A proline sits on a loop of the target, a Mob protein from Agrobacterium, between an exposed β-strand and a helix. Strand, loop and helix form the site for a 65-residue minibinder.

Target sequence: MHDTFTSIAVTSIKGRNTSFIFEEARRDFAACLHVEAPRPPVVVYGVDIDRVEAMHDAAAADARTVPKGGKERRVRQDQHTLMTVVASHPLTMEEVAADPAKRAEAERWEAMTVDWLRGLYGEGLVSVVRHEDESRWHVHAYILPRDREMKAACLHPGLVAKAEIIAAGRGGTRGPPRRSGENRRGRA

Starting binder: QSRLTITVRATVETDEGPDPLGDELAALLERNDPADEARIAELMDLLLEKYDTVTPIFGFRTTYQ

Here is the predicted structure of the unmutated complex.
């Protein structure tokens, strides 16, 4: 019998708040005073944080809303234009350092989690990083909406419910859609 | 014969603490019923109009036997 517990937090970020998100992710000194011994993030998929910020700012500058019967408008700074996902494994960085088998487990989980996120968000997923200066093995993912309005709120609920397929260890062969229409077997 | 058991627990946090709409959203996310997709989207839109951040947090427990 094999049990795995994963915590997934999915947050939409307003455009006016994104600079702080990226400053904290880079471990810029003034933005990460809560971290005792900050370390640079490790890129595990996609681009580094500086590139994510550049891509976000360029896309947000180009994004437009089209109100019903109205003219095109620039997106407002209070629109949610970035989505972040924090995925956490129950193992601590200390446990991983002490035991190579636990490190292999965390790395396998990380690869499966990246595959799950790629299936959900496709080209919208631009980066996944790991912070090694906090207690648990965890990754932060950055998703840029691909629609003309760059609306992060439309990426949110329901998509995470499909995570159950990836968390079951079946990633890497298909995307994360449900494997069947019969949900009863998953509850036995 | 192998069986896969998946358990989803959900909470919804906002930047200003709990909200009854967030509690309803969490309950719907836990049920994972496709019939609720429209209500889930509506609740998310309402919460994002009210708060700077809305964060569904999911816990998954996978048991492979």
């Amino acid at each position: 019998m094999h049990d795995t517990f994963t915590s997934i937090a999915v947050t939409s970020i307003k455009g006016r708040n994104t600079s702080f998100i990226f400053e904290e992710a880079r471990r810029d000194f003034a933005a990460c005073l809560h971290v005792e011994a900050p370390r640079p993030p490790v890129v595990v998929y996609g681009v580094d944080i500086d590139r994510v910020e550049a891509m976000h700012d360029a896309a947000a500058a180009d994004a437009r809303t089209v109100p019903k019967g109205g003219k095109e408008r620039r997106v407002r700074q209070d629109q949610h234009t970035l989505m972040t996902v924090v995925a956490s494994h129950p193992l601590t960085m200390e446990e991983v350092a002490a035991d190579p088998a636990k490190r292999a487990e965390a790395e396998r989980w990380e690869a499966m989690t990246v595959d799950w996120l790629r299936g959900l968000y496709g080209e919208g997923l631009v980066s996944v990083v790991r912070h090694e200066d906090e207690s648990r093995w965890h990754v932060h993912a950055y998703i840029l909406p691909r629609d003309r309005e760059m609306k992060a709120a439309c990426l949110h609920p329901g998509l995470v419910a499909k995570a159950e397929i990836i968390a079951a260890g079946r990633g890497g062969t298909r995307g994360p859609p449900r494997r069947s229409g019969e949900n009863r077997r998953g509850r036995a | 014969q192998s069986r896969l058991t998946i358990t989803v627990r959900a909470t919804v946090e906002t930047d200003e603490g709990p909200d009854p709409l967030g509690d309803e959203l969490a309950a719907l996310l836990e049920r994972n019923d496709p019939a609720d997709e429209a209500r889930i989207a509506e609740l998310m839109d309402l919460l994002l109009e009210k708060y700077d951040t809305v964060t569904p947090i999911f816990g998954f427990r996978t048991t492979y036997q």

The binder's second strand pairs with the target strand through backbone hydrogen bonds, while its second helix rests against that proline, target P157, and reaches target H80. All structures and binding outcomes here come from a model's predictions, and none from an experiment. Each candidate is made from the template, the best design so far, and changes always name binder residues.

## Candidate 1: D52T+F58D

In the loop before the second strand, binder D52 forms salt bridges with target K14 and R16. Within the strand, F58 pairs with target I8 and touches target V160.

The pair is predicted to be strongly deleterious. No reliable pose emerges, so the cause is uncertain: lost salt bridges and a charge replacing a nonpolar ring are both plausible.

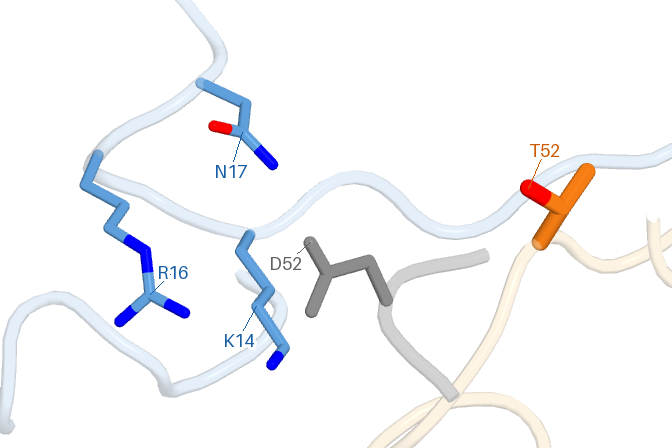
D52T laid onto the template's pose, with the old side chain gray, the new one orange, and target K14, R16 and N17 blue. These views use one predicted model apiece and draw its polar contacts as dashes; the description keeps to bonds found in a majority of the models.

## Candidate 2: P56I

Binder P56, in the second strand, makes a backbone hydrogen bond with target V10.

The change is predicted to be neutral, and the template stays. I56 keeps the bond and adds contact with target P157, but the binder shifts and loses packing on target A9, T11 and H156. Gains and losses may cancel.

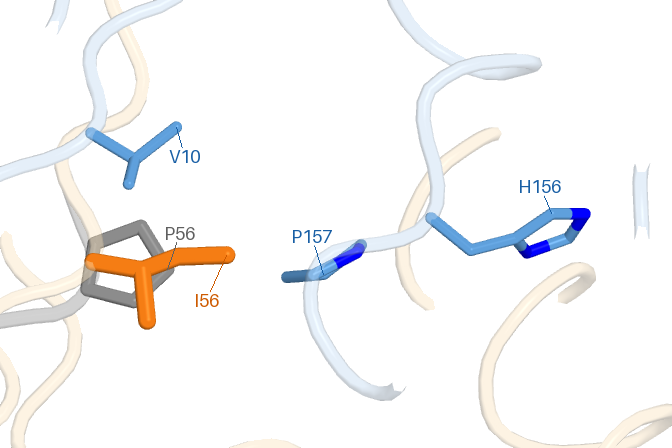
P56I beside target V10, H156 and P157.

## Candidate 3: R3S+I57D

Binder R3, near the N-terminus, has no steady partner, while I57 in the second strand lies against target A9.

Predicted binding diminishes sharply, and the binder cannot be placed with confidence. Aspartate is a poor strand former and a poor match for alanine, which makes I57D the likelier cause, though it is not tested alone.

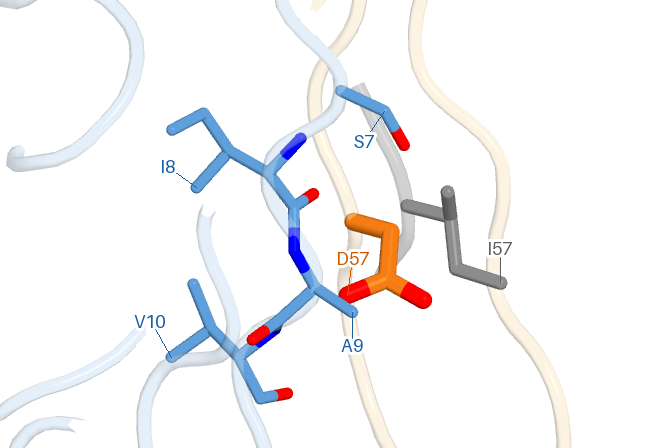
I57D laid onto the template's pose, along target S7, I8, A9 and V10.

## Candidate 4: L4D+G59D

Binder L4, in the first strand, grazes target A168. G59, in the second, only brushes target F5 and T6.

Together these changes are predicted to be beneficial, and both enter the template. In a shifted pose, D59 hydrogen-bonds to target S7, while D4 scarcely reaches target R170. A polar partner for the serine may help, but the two contributions cannot be separated.

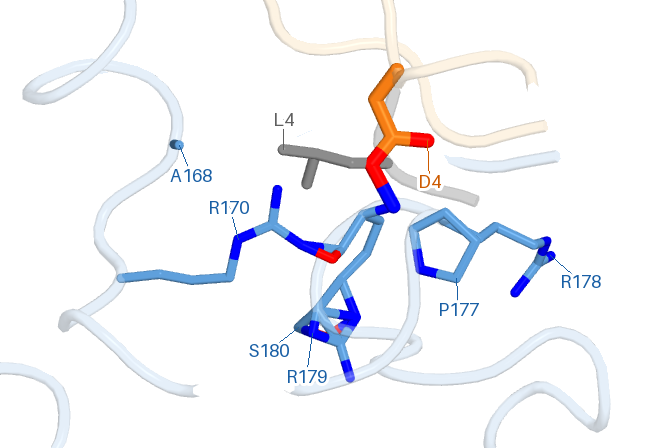
L4D near target A168, R170 and the stretch from P177 to S180.

## Candidate 5: L25V+E37F

Binder L25, in the first helix, makes no lasting target contact. E37, in the second, leans on target P157.

This candidate is predicted to diminish binding. V25 stays out of the interface, and F37 settles against target A161 and I165 as the binder moves and loses packing on target H80, L155 and E164. The new hydrophobic patch may cost more than it returns.

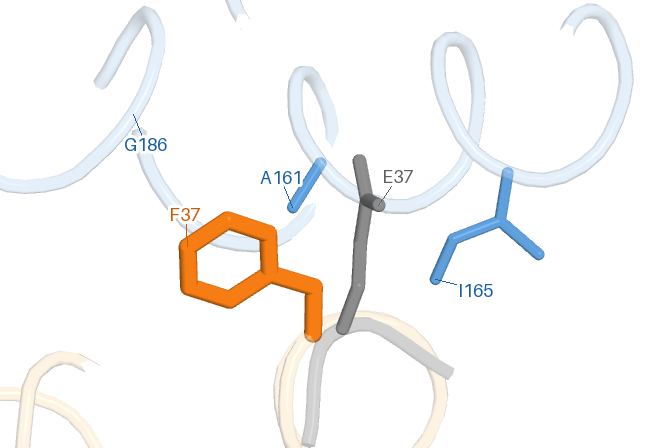
E37F near target A161 and I165, with the old binder laid onto the new pose.

## Candidate 6: P56I

In the present template, binder P56 touches target L155 as well as pairing with target V10.

The change is predicted to boost binding and is carried forward. I56 keeps the pairing and nestles against target H156 and P157, while a shift brings binder V8 onto target I166 and R170. Isoleucine suits a strand, yet it was neutral in candidate 2, so its value appears to depend on the background that L4D+G59D provides.

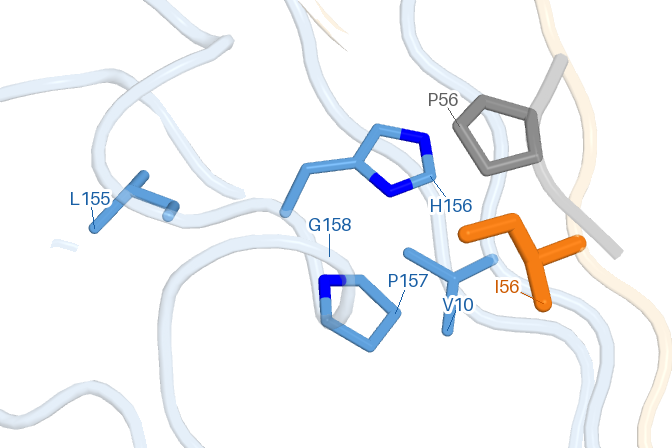
P56I with target V10 and the loop from L155 to G158.

## Candidate 7: R31Q+L48Q

Binder R31, in the first helix, has no regular contact. L48, in the second, sits against target H80 and A153.

The predicted effect is neutral, so neither change is kept. Q31 remains uninvolved, whereas Q48 hydrogen-bonds to target S12 and the backbone of target A152. Such bonds replace bonds to water and may bring little net gain, especially as binder V8 leaves target I166 and R170.

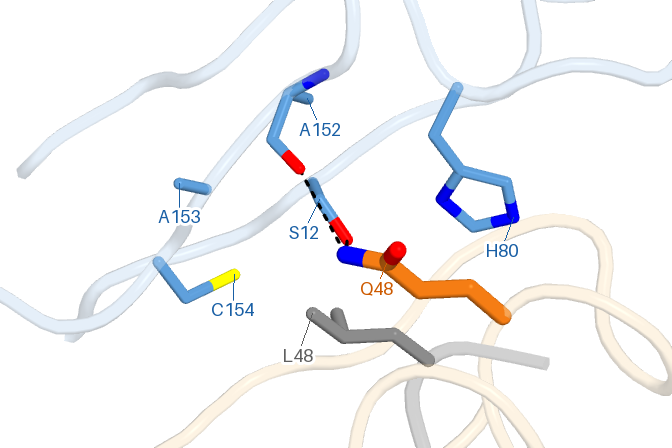
L48Q among target S12, H80, A152 and A153.

## Candidate 8: D4L+I56Y

Binder D4 now has no stable partner, and I56 lies against target H156 and P157.

The combination is predicted to be deleterious. L4 just skims target G172. Y56 touches target V10 and P157 but no longer H156, and the binder's first strand loses contacts with the target helix. The ring may be too bulky here, although D4L could share the blame.

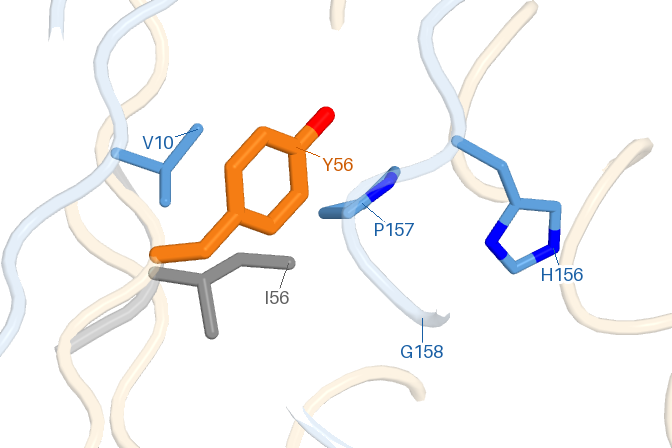
I56Y beside target V10, H156, P157 and G158.

## Candidate 9: T53Y

Binder T53 begins the second strand and rests on target I13.

This single change is predicted to diminish binding greatly. Y53 spreads over target T11, I13 and N17, but the pose shifts, taking binder I40 and M44 off target G158 and binder V8 off target R170. A large side chain seems to gain local contacts at the expense of the overall fit.

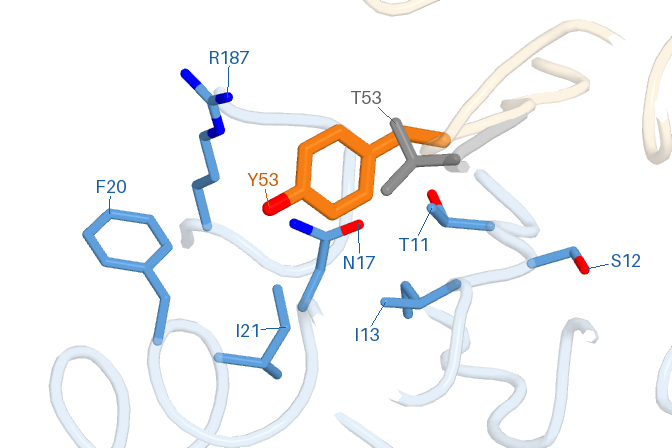
T53Y with target T11, I13, N17 and F20.

## Candidate 10: I40Y+D52H

Binder I40, in the second helix, touches target G158. D52 holds its salt bridges to target K14 and R16 and also meets target N17.

A boost in binding is predicted, and this becomes the template. Y40 covers target P157, G158 and L159 and hydrogen-bonds to the proline's backbone. H52 gives up the salt bridges but reaches target F20 and bonds to the backbone of target N17. Each ring offers both a packing surface and a polar group, which probably suits these loops with their accessible backbone.

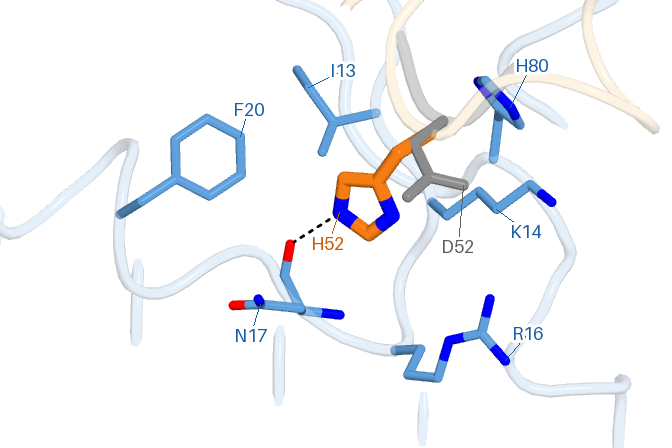
D52H among target K14, R16, N17 and F20.

## Candidate 11: V8Q+V54I

Binder V8, in the first strand, lies against target K162 and I166. V54, in the second, pairs with the backbone of target S12.

These changes are predicted to be deleterious. I54 keeps the pairing and adds nothing, while Q8 retains only target I166, and binder E30 loses its salt bridge to target K162. A weaker hold on the target helix is a possible explanation.

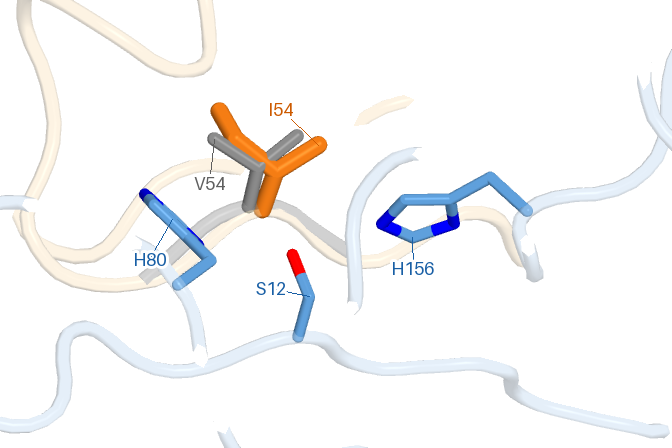
V54I near target S12, H80 and H156.

## Candidate 12: E30A+V54M

Binder E30, in the first helix, supplies the salt bridge to target K162, and V54 contributes its backbone bond to target S12.

Binding is predicted to stay about level, leaving the template unchanged. A30 hardly reaches the lysine, while M54 keeps the pairing and adds contact with target H156. Either the salt bridge is worth little or the methionine makes up for it.

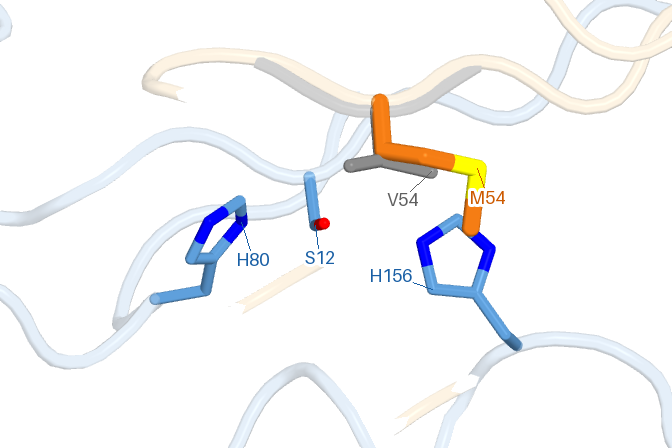
V54M near target S12, H80 and H156.

## Candidate 13: L29H+Y51Q

Binder L29, in the first helix, meets target L159. Y51, in the loop, makes a backbone hydrogen bond to target H80.

The prediction is strongly deleterious. Both contacts survive, and H29 adds a backbone hydrogen bond to target K162, so the local contacts do not explain the size of the drop. Packing lost elsewhere, on target H156 and P157, may contribute.

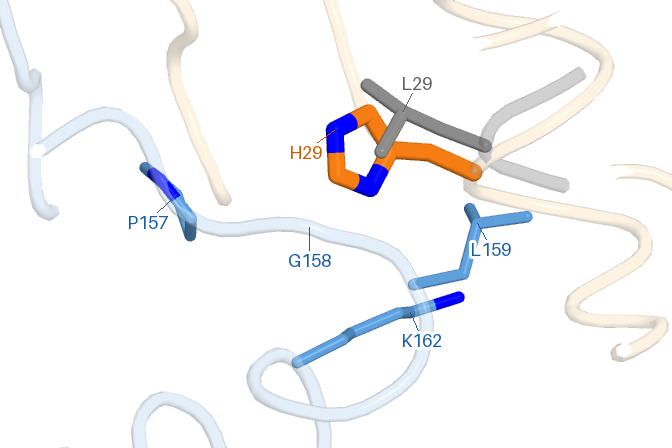
L29H beside target P157, G158, L159 and K162.

## Candidate 14: H52D

Binder H52 touches target K14, N17 and F20, and this change restores the starting aspartate.

The reversal is predicted to diminish binding. The salt bridges to target K14 and R16 return, but the contact with target F20 and the bond to the target N17 backbone disappear. Because this change stands alone, it supports histidine in its own right: its fit apparently outweighs charge pairing here.

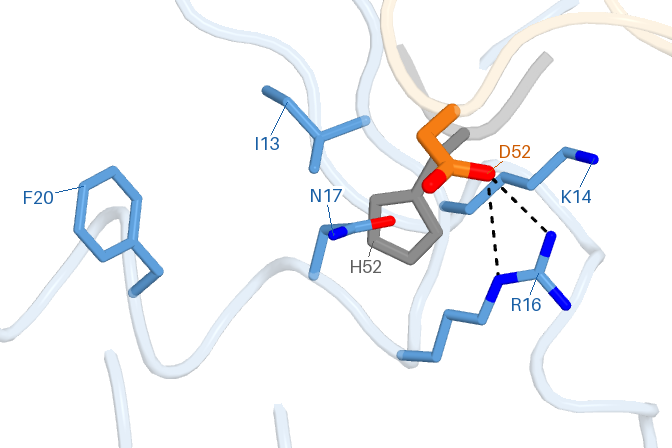
H52D among target K14, R16, N17 and F20.

## Candidate 15: D4H+Y40S

In this template binder D4 hydrogen-bonds to target H2, and Y40 lies across target P157, G158 and L159.

A deleterious effect is predicted. H4 finds no steady partner, S40 only grazes target L155, and the pose shifts. Serine is probably too small to cover the loop, though the bond lost at binder position 4 may also matter.

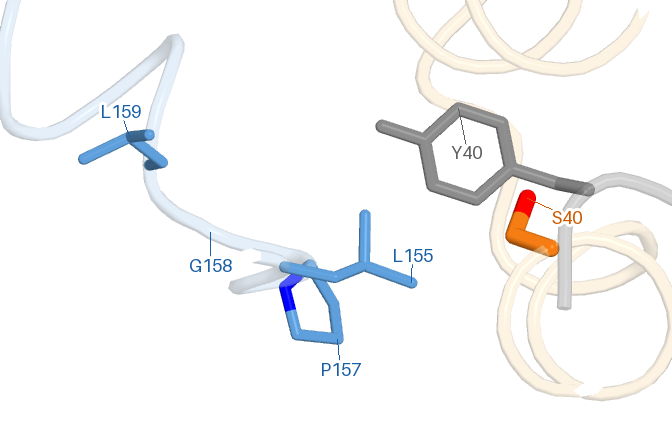
Y40S beside target L155, P157, G158 and L159.

## Candidate 16: T55A+F58E

In the second strand, binder T55 touches target A9 and hydrogen-bonds to target T11. F58 rests on target P157 and I165.

Binding is predicted to diminish steeply. A55 keeps only a packing contact with target T11. E58 stays paired with target I8 and gains a salt bridge to target K162, but the ring's packing is gone. As in candidate 1, an acid at position 58 looks unsuitable, though again it comes with a second change.

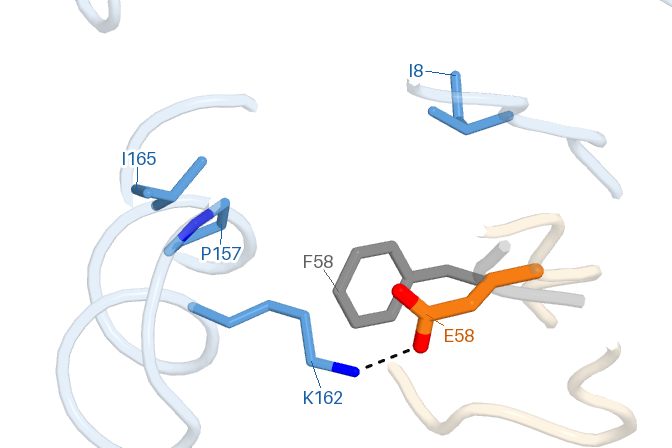
F58E with target I8, P157, K162 and I165.

## Candidate 17: Y51H+V54H

Binder Y51 and V54 make backbone hydrogen bonds with target H80 and S12, respectively.

The two histidines are predicted to be highly deleterious, and no dependable pose remains to explain why. Y51 is also replaced in candidate 13, which hints that its side chain matters, perhaps for the shape of the binder's loop.

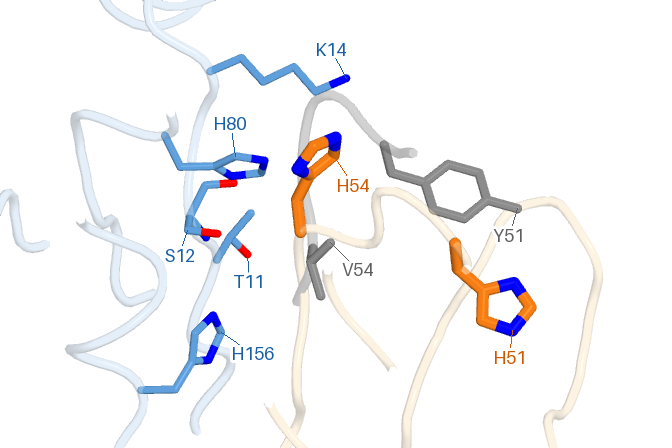
Y51H+V54H with target T11, S12, K14, H80 and H156.

## Candidate 18: L28E+E30Q

In the first helix, binder L28 lightly brushes target L159, and E30 pairs its charge with target K162.

The changes are predicted to diminish binding. E28 and Q30 make only glancing contact with the lysine. In the shifted pose, binder L29 leaves target L159, and binder E49 approaches the like charge of target D78. Since candidate 12 tolerates losing E30, the broken salt bridge may not be the whole cause.

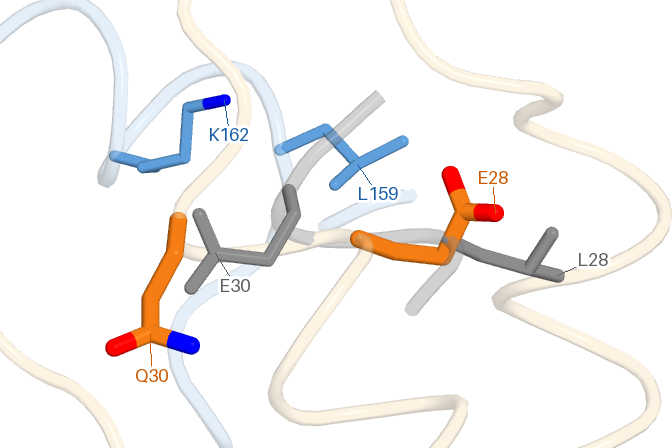
L28E+E30Q near target L159 and K162.

## The final design

The best design is candidate 10, which carries L4D+I40Y+D52H+P56I+G59D and is predicted to bind far better than the start.

Final sequence: QSRDTITVRATVETDEGPDPLGDELAALLERNDPADEARYAELMDLLLEKYHTVTIIFDFRTTYQ

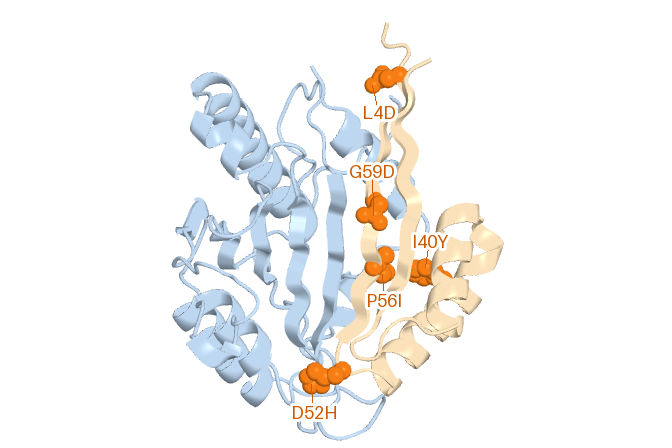
The final complex, with the target pale blue, the binder pale orange and the side chains that differ from the start as orange spheres.

## What the target wants

The predictions favor a binder built around strand pairing, with binder positions 52, 54, 56, 58 and 60 bonded to the backbones of target K14, S12, V10, I8 and T6. Nonpolar side chains extend this interface: binder I56 meets target H156 and P157, binder F58 meets target P157 and I165, and binder F60 also reaches that isoleucine. Binder T55 adds a hydrogen bond to target T11.

Beside the strand, the predictions favor rings that can hydrogen-bond. Histidine is preferred to aspartate at binder position 52, and tyrosine at 40 covers the target's proline loop, although it is never tested alone. Aliphatic residues at binder positions 8, 29 and 48 meet target I166, L159 and H80, respectively. The aspartates at 4 and 59 are supported only as a pair.

The predictions disfavor tyrosine at binder position 53. With less certainty, because the changes come in pairs, they also disfavor tyrosine at 56, acids at 57 or 58, a small residue at 40, and replacing binder Y51. Above all, they favor side chains that add contact while keeping the binder seated on the target's strand, loop and helix together.